# Reading a minibinder interface on a histone deacetylase domain

The target is a histone deacetylase domain-containing protein from an Actinomycetes bacterium.

Target sequence: MAARSRRGGAEGTKVNVSLPPYTYDDAYRAAFERVVPPLVEAFKPDVLVTQLGCDTHATDPLAHFALTTKTYRYLARALHDLAHSTAGGKWVATGGGGYQIYAVVPRAWTIYFAELAGGSTPTVLPAEWVERAHAEGAQELPDSFDDHGVILPPGRREEVDERAAAAAQETVARVFPYFGLR

Starting minibinder, 64 residues: MRRLPPPEEISSIREAYLLAARAFPEPGTDVYLFFDSEYAYLLIRRRSGEERLYRLRRAPGRWQ

Structure prediction before any mutation:
């Protein structure tokens, strides 16, 4: 997921990176790093506002991506750093998106909050919450706070890497010249 | 002019997890995260329009 910023008079400034199906943590991070920080730094927003959906998780039934808590931890740090370096430390994270309201969404948002607070997330899910979630009908809860990552089949990883890099480069070629970047 | 509710103190990331985990299963719940130099804030807005604001003192880190 890419961060979106806005300032007055910048109507129509929109950047999209069309990542392929099965984009996993490493491929997402590489594309994000290539595109988002350079553009945000050049744009110099007054406030960074990000909508951080969790429907990108590998277990989400509508997901086309295979992201995990590894990406959410990376995004938390990267966006926090960008807010300080570009927007005077002003960042609002808002959320939505995701069917995994027991298994994924609370973990993702706690990861973001822990980054803002300068603290650490739990290593396991709190027992009180696990018990409540099961009583409410939740199944398939994770066995630890962090995901273990996704392993793509042979060939698929290389295809995803190539397509994700190409998508990022297409955006770079189209957009970066308008910001005086290459 | 709309004003934020008075913040309620929380003492740990685990407490923030429990608050968020109880809120998200409710349809129409929105969550907002933001911070200042001293606190990290968690705003939970329910479909009813009810808003609860929580804050946790930030630990020293890369930006404090």

The site spans the target's helix from V105 to A117, the strand from W91 to G96, and neighboring helices and loops. Every structure and every effect on binding described here comes from computation, not experiment. Each candidate mutates the running best, initially the starting design, and is compared with it.

## 1. L18->G + A59->L

What happens when a binder helix residue shrinks and a loop residue grows?

Prediction: The candidate scores about level with the running best and is not kept. G18 gives up leucine's contacts with target P126 and W129. L59 retains the backbone hydrogen bond to target A117 and adds contact with G118. Either both changes matter little or they cancel.

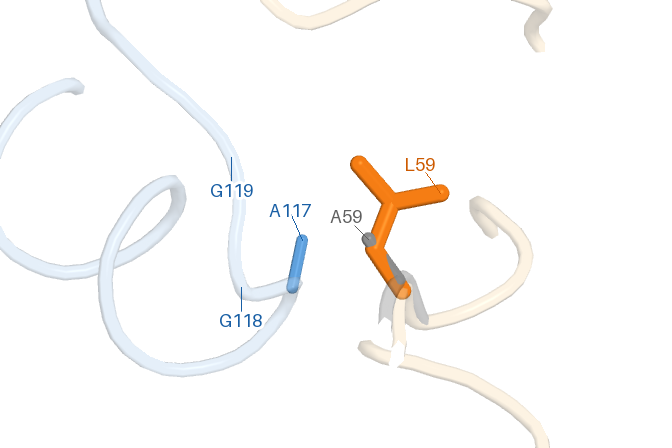
A59->L beside target A117, G118 and G119, with the old side chain gray, the new one orange and target residues blue. These views use one predicted model apiece and draw its polar contacts as dashes; the discussion ignores those that don't recur across predictions.

## 2. A40->E + A59->P

How does the binder take a strand glutamate and a loop proline?

Prediction: It is far less likely to bind, by the model, and no reliable pose emerges. Binder A40 sits against target F113, L116 and A117, a nonpolar patch probably ill-suited to a charge. Proline lacks an amide hydrogen and could disturb position 59's backbone bond to target A117. Either mutation could be responsible.

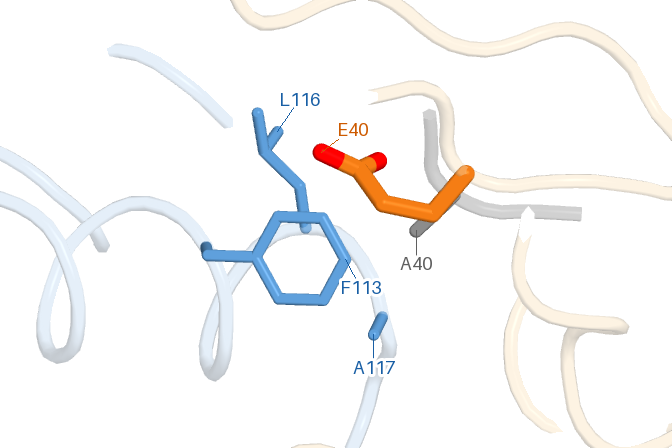
A40->E with target F113, L116 and A117.

## 3. L42->I + R58->A

What follows from rebranching a strand leucine and trimming a loop arginine?

Prediction: The score hardly moves, and the running best stays. I42 meets target F113 as leucine does. A58 still touches target A117 but loses arginine's hydrogen bonds to H80 and the L116 backbone, which therefore look dispensable.

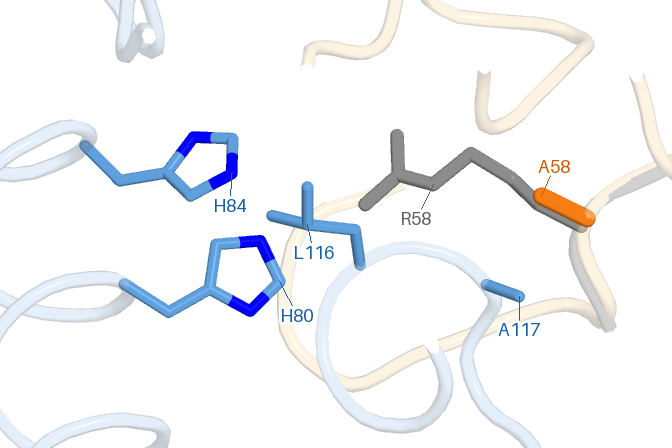
R58->A with target H80, H84, L116 and A117.

## 4. I13->W + L56->V

Does a larger helix residue combine well with a smaller strand residue?

Prediction: This pair scores below the running best. W13 keeps isoleucine's target neighbors, including F113 and A114, and adds A117, while V56 only grazes F113. Binder Y17 also loses target T110. The bulky ring may shift the helix, though looser packing at 56 could contribute.

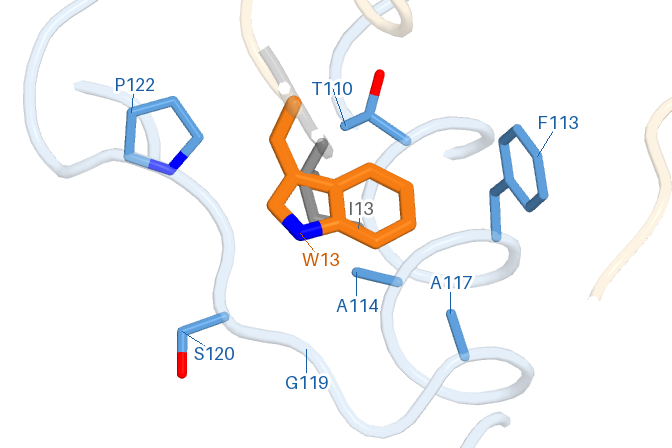
I13->W with target F113, A114, A117, G119 and S120.

## 5. P25->I + L33->V

What do branched side chains do at these loop and strand positions?

Prediction: The candidate ties, roughly, and is set aside. I25 adds target I101 to the existing Y102 contact. V33 trades side-chain contacts with target A93 and Y112 for L116 but keeps its backbone hydrogen bond to A93, so the strand pairing survives.

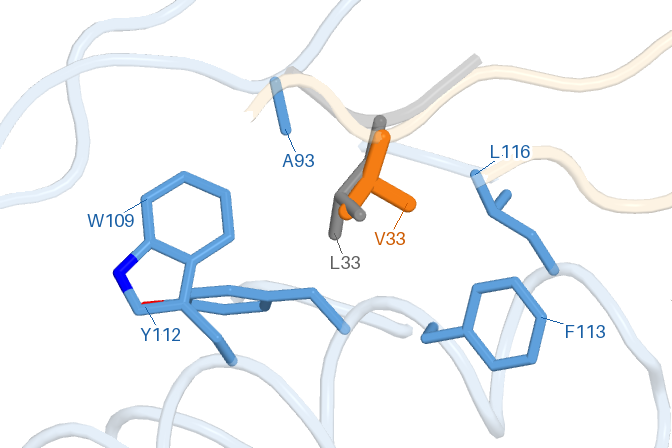
L33->V with target A93, W109, Y112, F113 and L116.

## 6. A21->I + A40->Y

What if two binder alanines become larger?

Prediction: The design scores far below the running best, and the model cannot place it with confidence. Binder A21 normally faces target P106 and W129, while A40 faces F113, L116 and A117. Crowding at either spot is plausible.

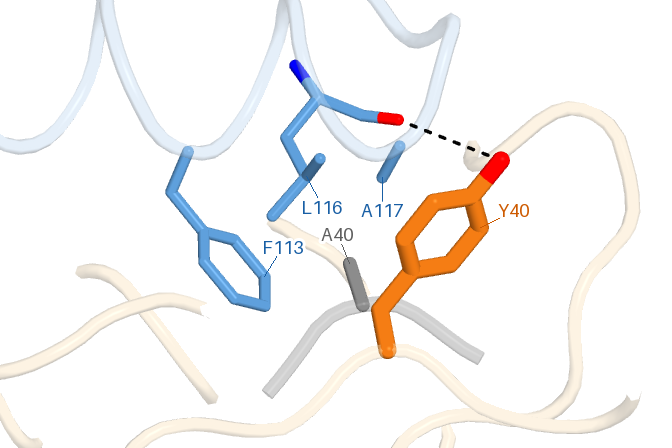
A40->Y with target F113, L116 and A117.

## 7. L33->W + W63->Y

How does the binder fare with a new strand tryptophan and a tail tyrosine?

Prediction: Binding is less likely, by the model. Y63 preserves tryptophan's contacts with target H80, D81 and H84. W33 reaches additional target residues, T94, G95 and L116, and hydrogen-bonds to the W109 backbone, but loses Y112. Its bulk is the likelier culprit; extra contacts need not mean a better fit.

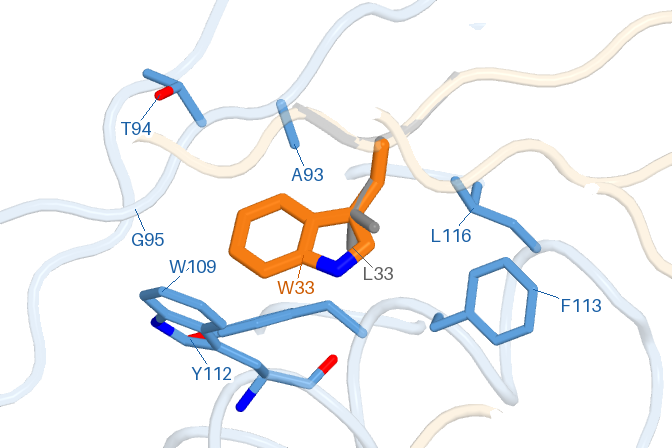
L33->W with target A93, T94, G95, W109 and F113.

## 8. L18->P + A21->K

What do proline and lysine bring to the binder's helix?

Prediction: The score falls far below the running best. P18 leaves target P126 and W129, and proline probably strains the helix. K21 abandons alanine's seat against target P106 and W129, forming a salt bridge with E136 but approaching the like-charged R132.

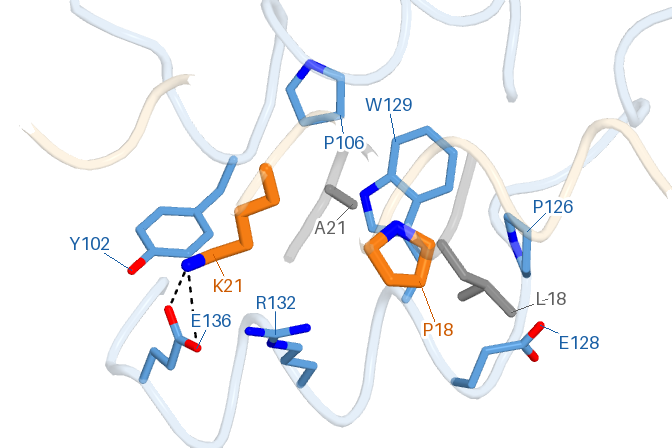
A21->K + L18->P with target P106, P126, W129, R132 and E136.

## 9. F35->I + L56->P

What comes of placing isoleucine and proline in the binder's strands?

Prediction: The model makes this candidate far less likely to bind. I35 loses the ring's contacts with target H80 and H84 but gains a backbone bond to W91. P56 still touches target F113, yet binder A40 loses F113 and R58 loses L116 and A117. That pattern suggests proline distorts the sheet.

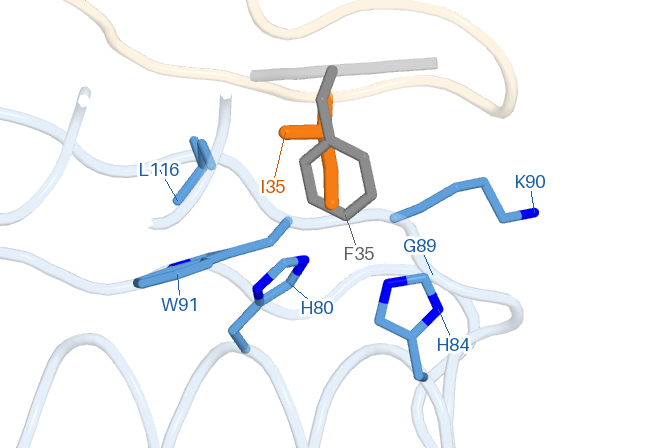
F35->I with target H80, H84, G89, W91 and L116.

## 10. R2->H + Y17->F

Does it matter if an early arginine changes and a helix tyrosine loses its hydroxyl?

Prediction: The candidate scores above the running best and replaces it. Position 2 has no lasting target contact in either form. F17 occupies tyrosine's pocket among target P106, R107, T110, L125, P126, W129 and F145. This largely nonpolar setting may prefer a ring without a hydroxyl, although the contacts alone do not explain the gain and neither mutation is tested singly.

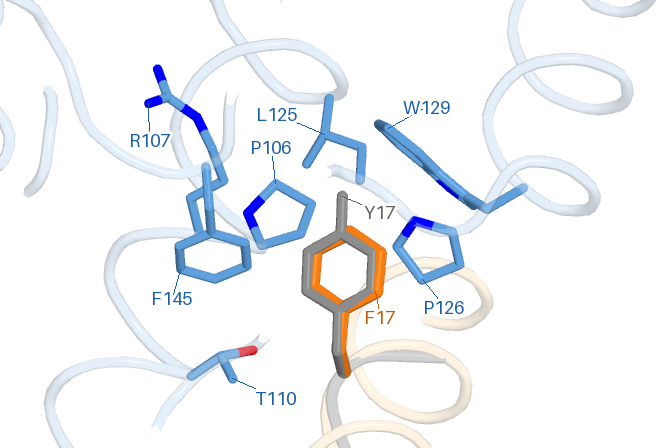
Y17->F with target P106, R107, T110, L125, P126, W129 and F145.

## 11. I10->V + I13->Y

How do valine and tyrosine serve in place of two isoleucines?

Prediction: They score far below the new running best. Both positions lose contact with target F113. Y13 instead reaches target A117 and hydrogen-bonds to the G119 backbone. Together with the earlier tryptophan, this suggests that large rings fit poorly at 13.

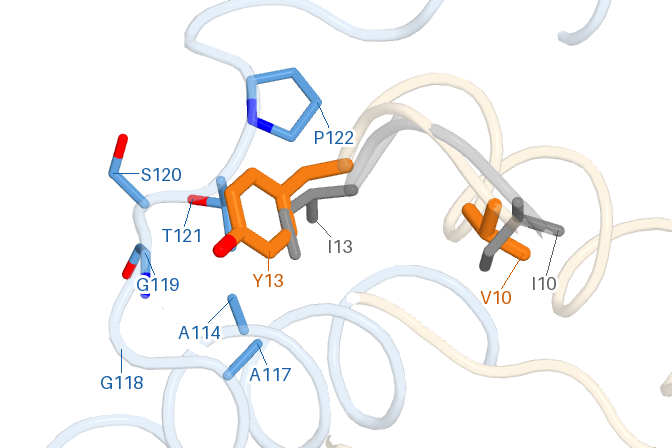
I13->Y + I10->V with target A114, A117, G119 and S120.

## 12. A20->L + F35->A

What results from enlarging a helix alanine while cutting back a strand phenylalanine?

Prediction: The design is more likely to bind, by the model, and becomes the running best. L20 reaches target W109 and T110, where alanine makes no steady contact. A35 merely brushes target W91 and L116, giving up H80, H84 and G89. New hydrophobic packing at 20 is a plausible cause, but the pair shares the credit. The gain also points toward P56 as the trouble in candidate 9.

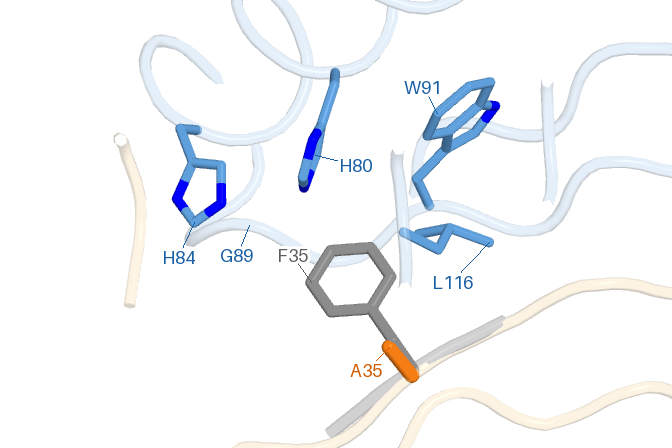
F35->A with target H80, H84, G89, W91 and L116.

## 13. I10->V + L33->Q

What happens when the valine at 10 is paired with a polar strand residue?

Prediction: The score is essentially unchanged, so the running best stands. V10 again loses target F113, making Y13 the stronger suspect in candidate 11. Q33 keeps the backbone bond to target A93 and adds hydrogen bonds to the W109 and F113 backbones, perhaps offsetting lost nonpolar contact with Y112.

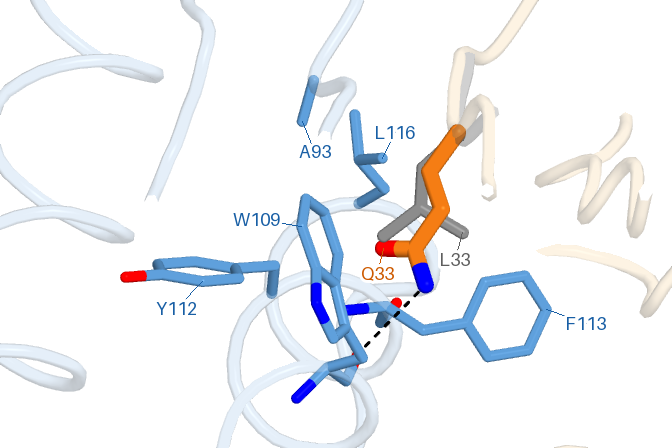
L33->Q with target A93, W109, Y112, F113 and L116.

## 14. P25->A + L56->Q

How does the binder respond to a loop alanine and a strand glutamine?

Prediction: It is about as likely to bind as before, by the model, and is not adopted. A25 leaves target Y102 and only skims I101. Q56 maintains leucine's contact with target F113, so a side chain of similar reach appears adequate even when polar.

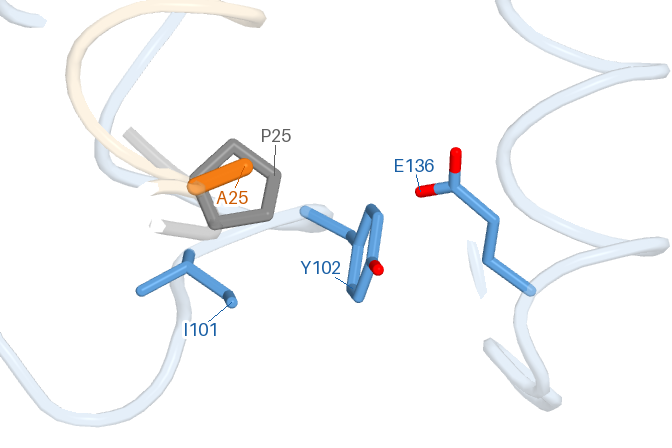
P25->A with target I101, Y102 and E136.

## 15. R14->M + A16->P

What effect do methionine and proline have early in the binder's helix?

Prediction: The candidate scores below the running best. M14 still meets target P122 and P126, and P16 still meets F113. Farther away, binder F24 loses target G96 and G97, and V31 loses its backbone bond to G95. Proline may bend the helix, though losing arginine could also matter.

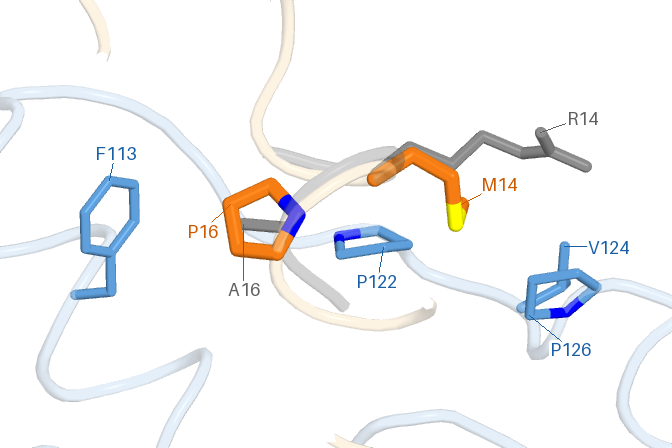
R14->M + A16->P with target F113, P122, V124 and P126.

## What this target wants

The overall best is candidate 12, carrying R2->H + Y17->F + A20->L + F35->A. It scores above the starting design, with a confidently predicted interface.

Final sequence: MHRLPPPEEISSIREAFLLLARAFPEPGTDVYLFADSEYAYLLIRRRSGEERLYRLRRAPGRWQ

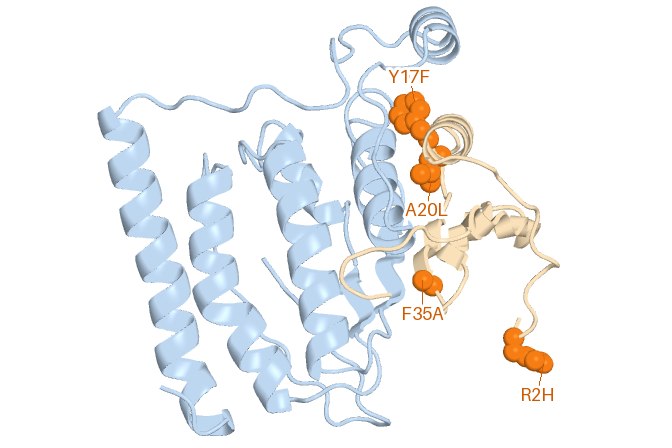
The final complex, with the target pale blue, the binder pale orange and side chains that differ from the start as orange spheres.

The predictions favor a largely nonpolar binder helix: phenylalanine at 17 in the pocket by target P106 and W129, leucine at 20 against W109 and T110, and compact isoleucine at 13 beside F113. Binder A16, A40, L42 and L56 also surround target F113, while V31 and L33 pair with the target's strand through their backbones. Position 33 accepts leucine, valine or glutamine, and 35 needs no aromatic ring.

The model also favors keeping alanine at binder positions 21 and 40. It disfavors designs with large rings at 13 or 33, or with proline inside the helix or a strand. Because the mutations come in pairs, these preferences for individual positions remain inferences.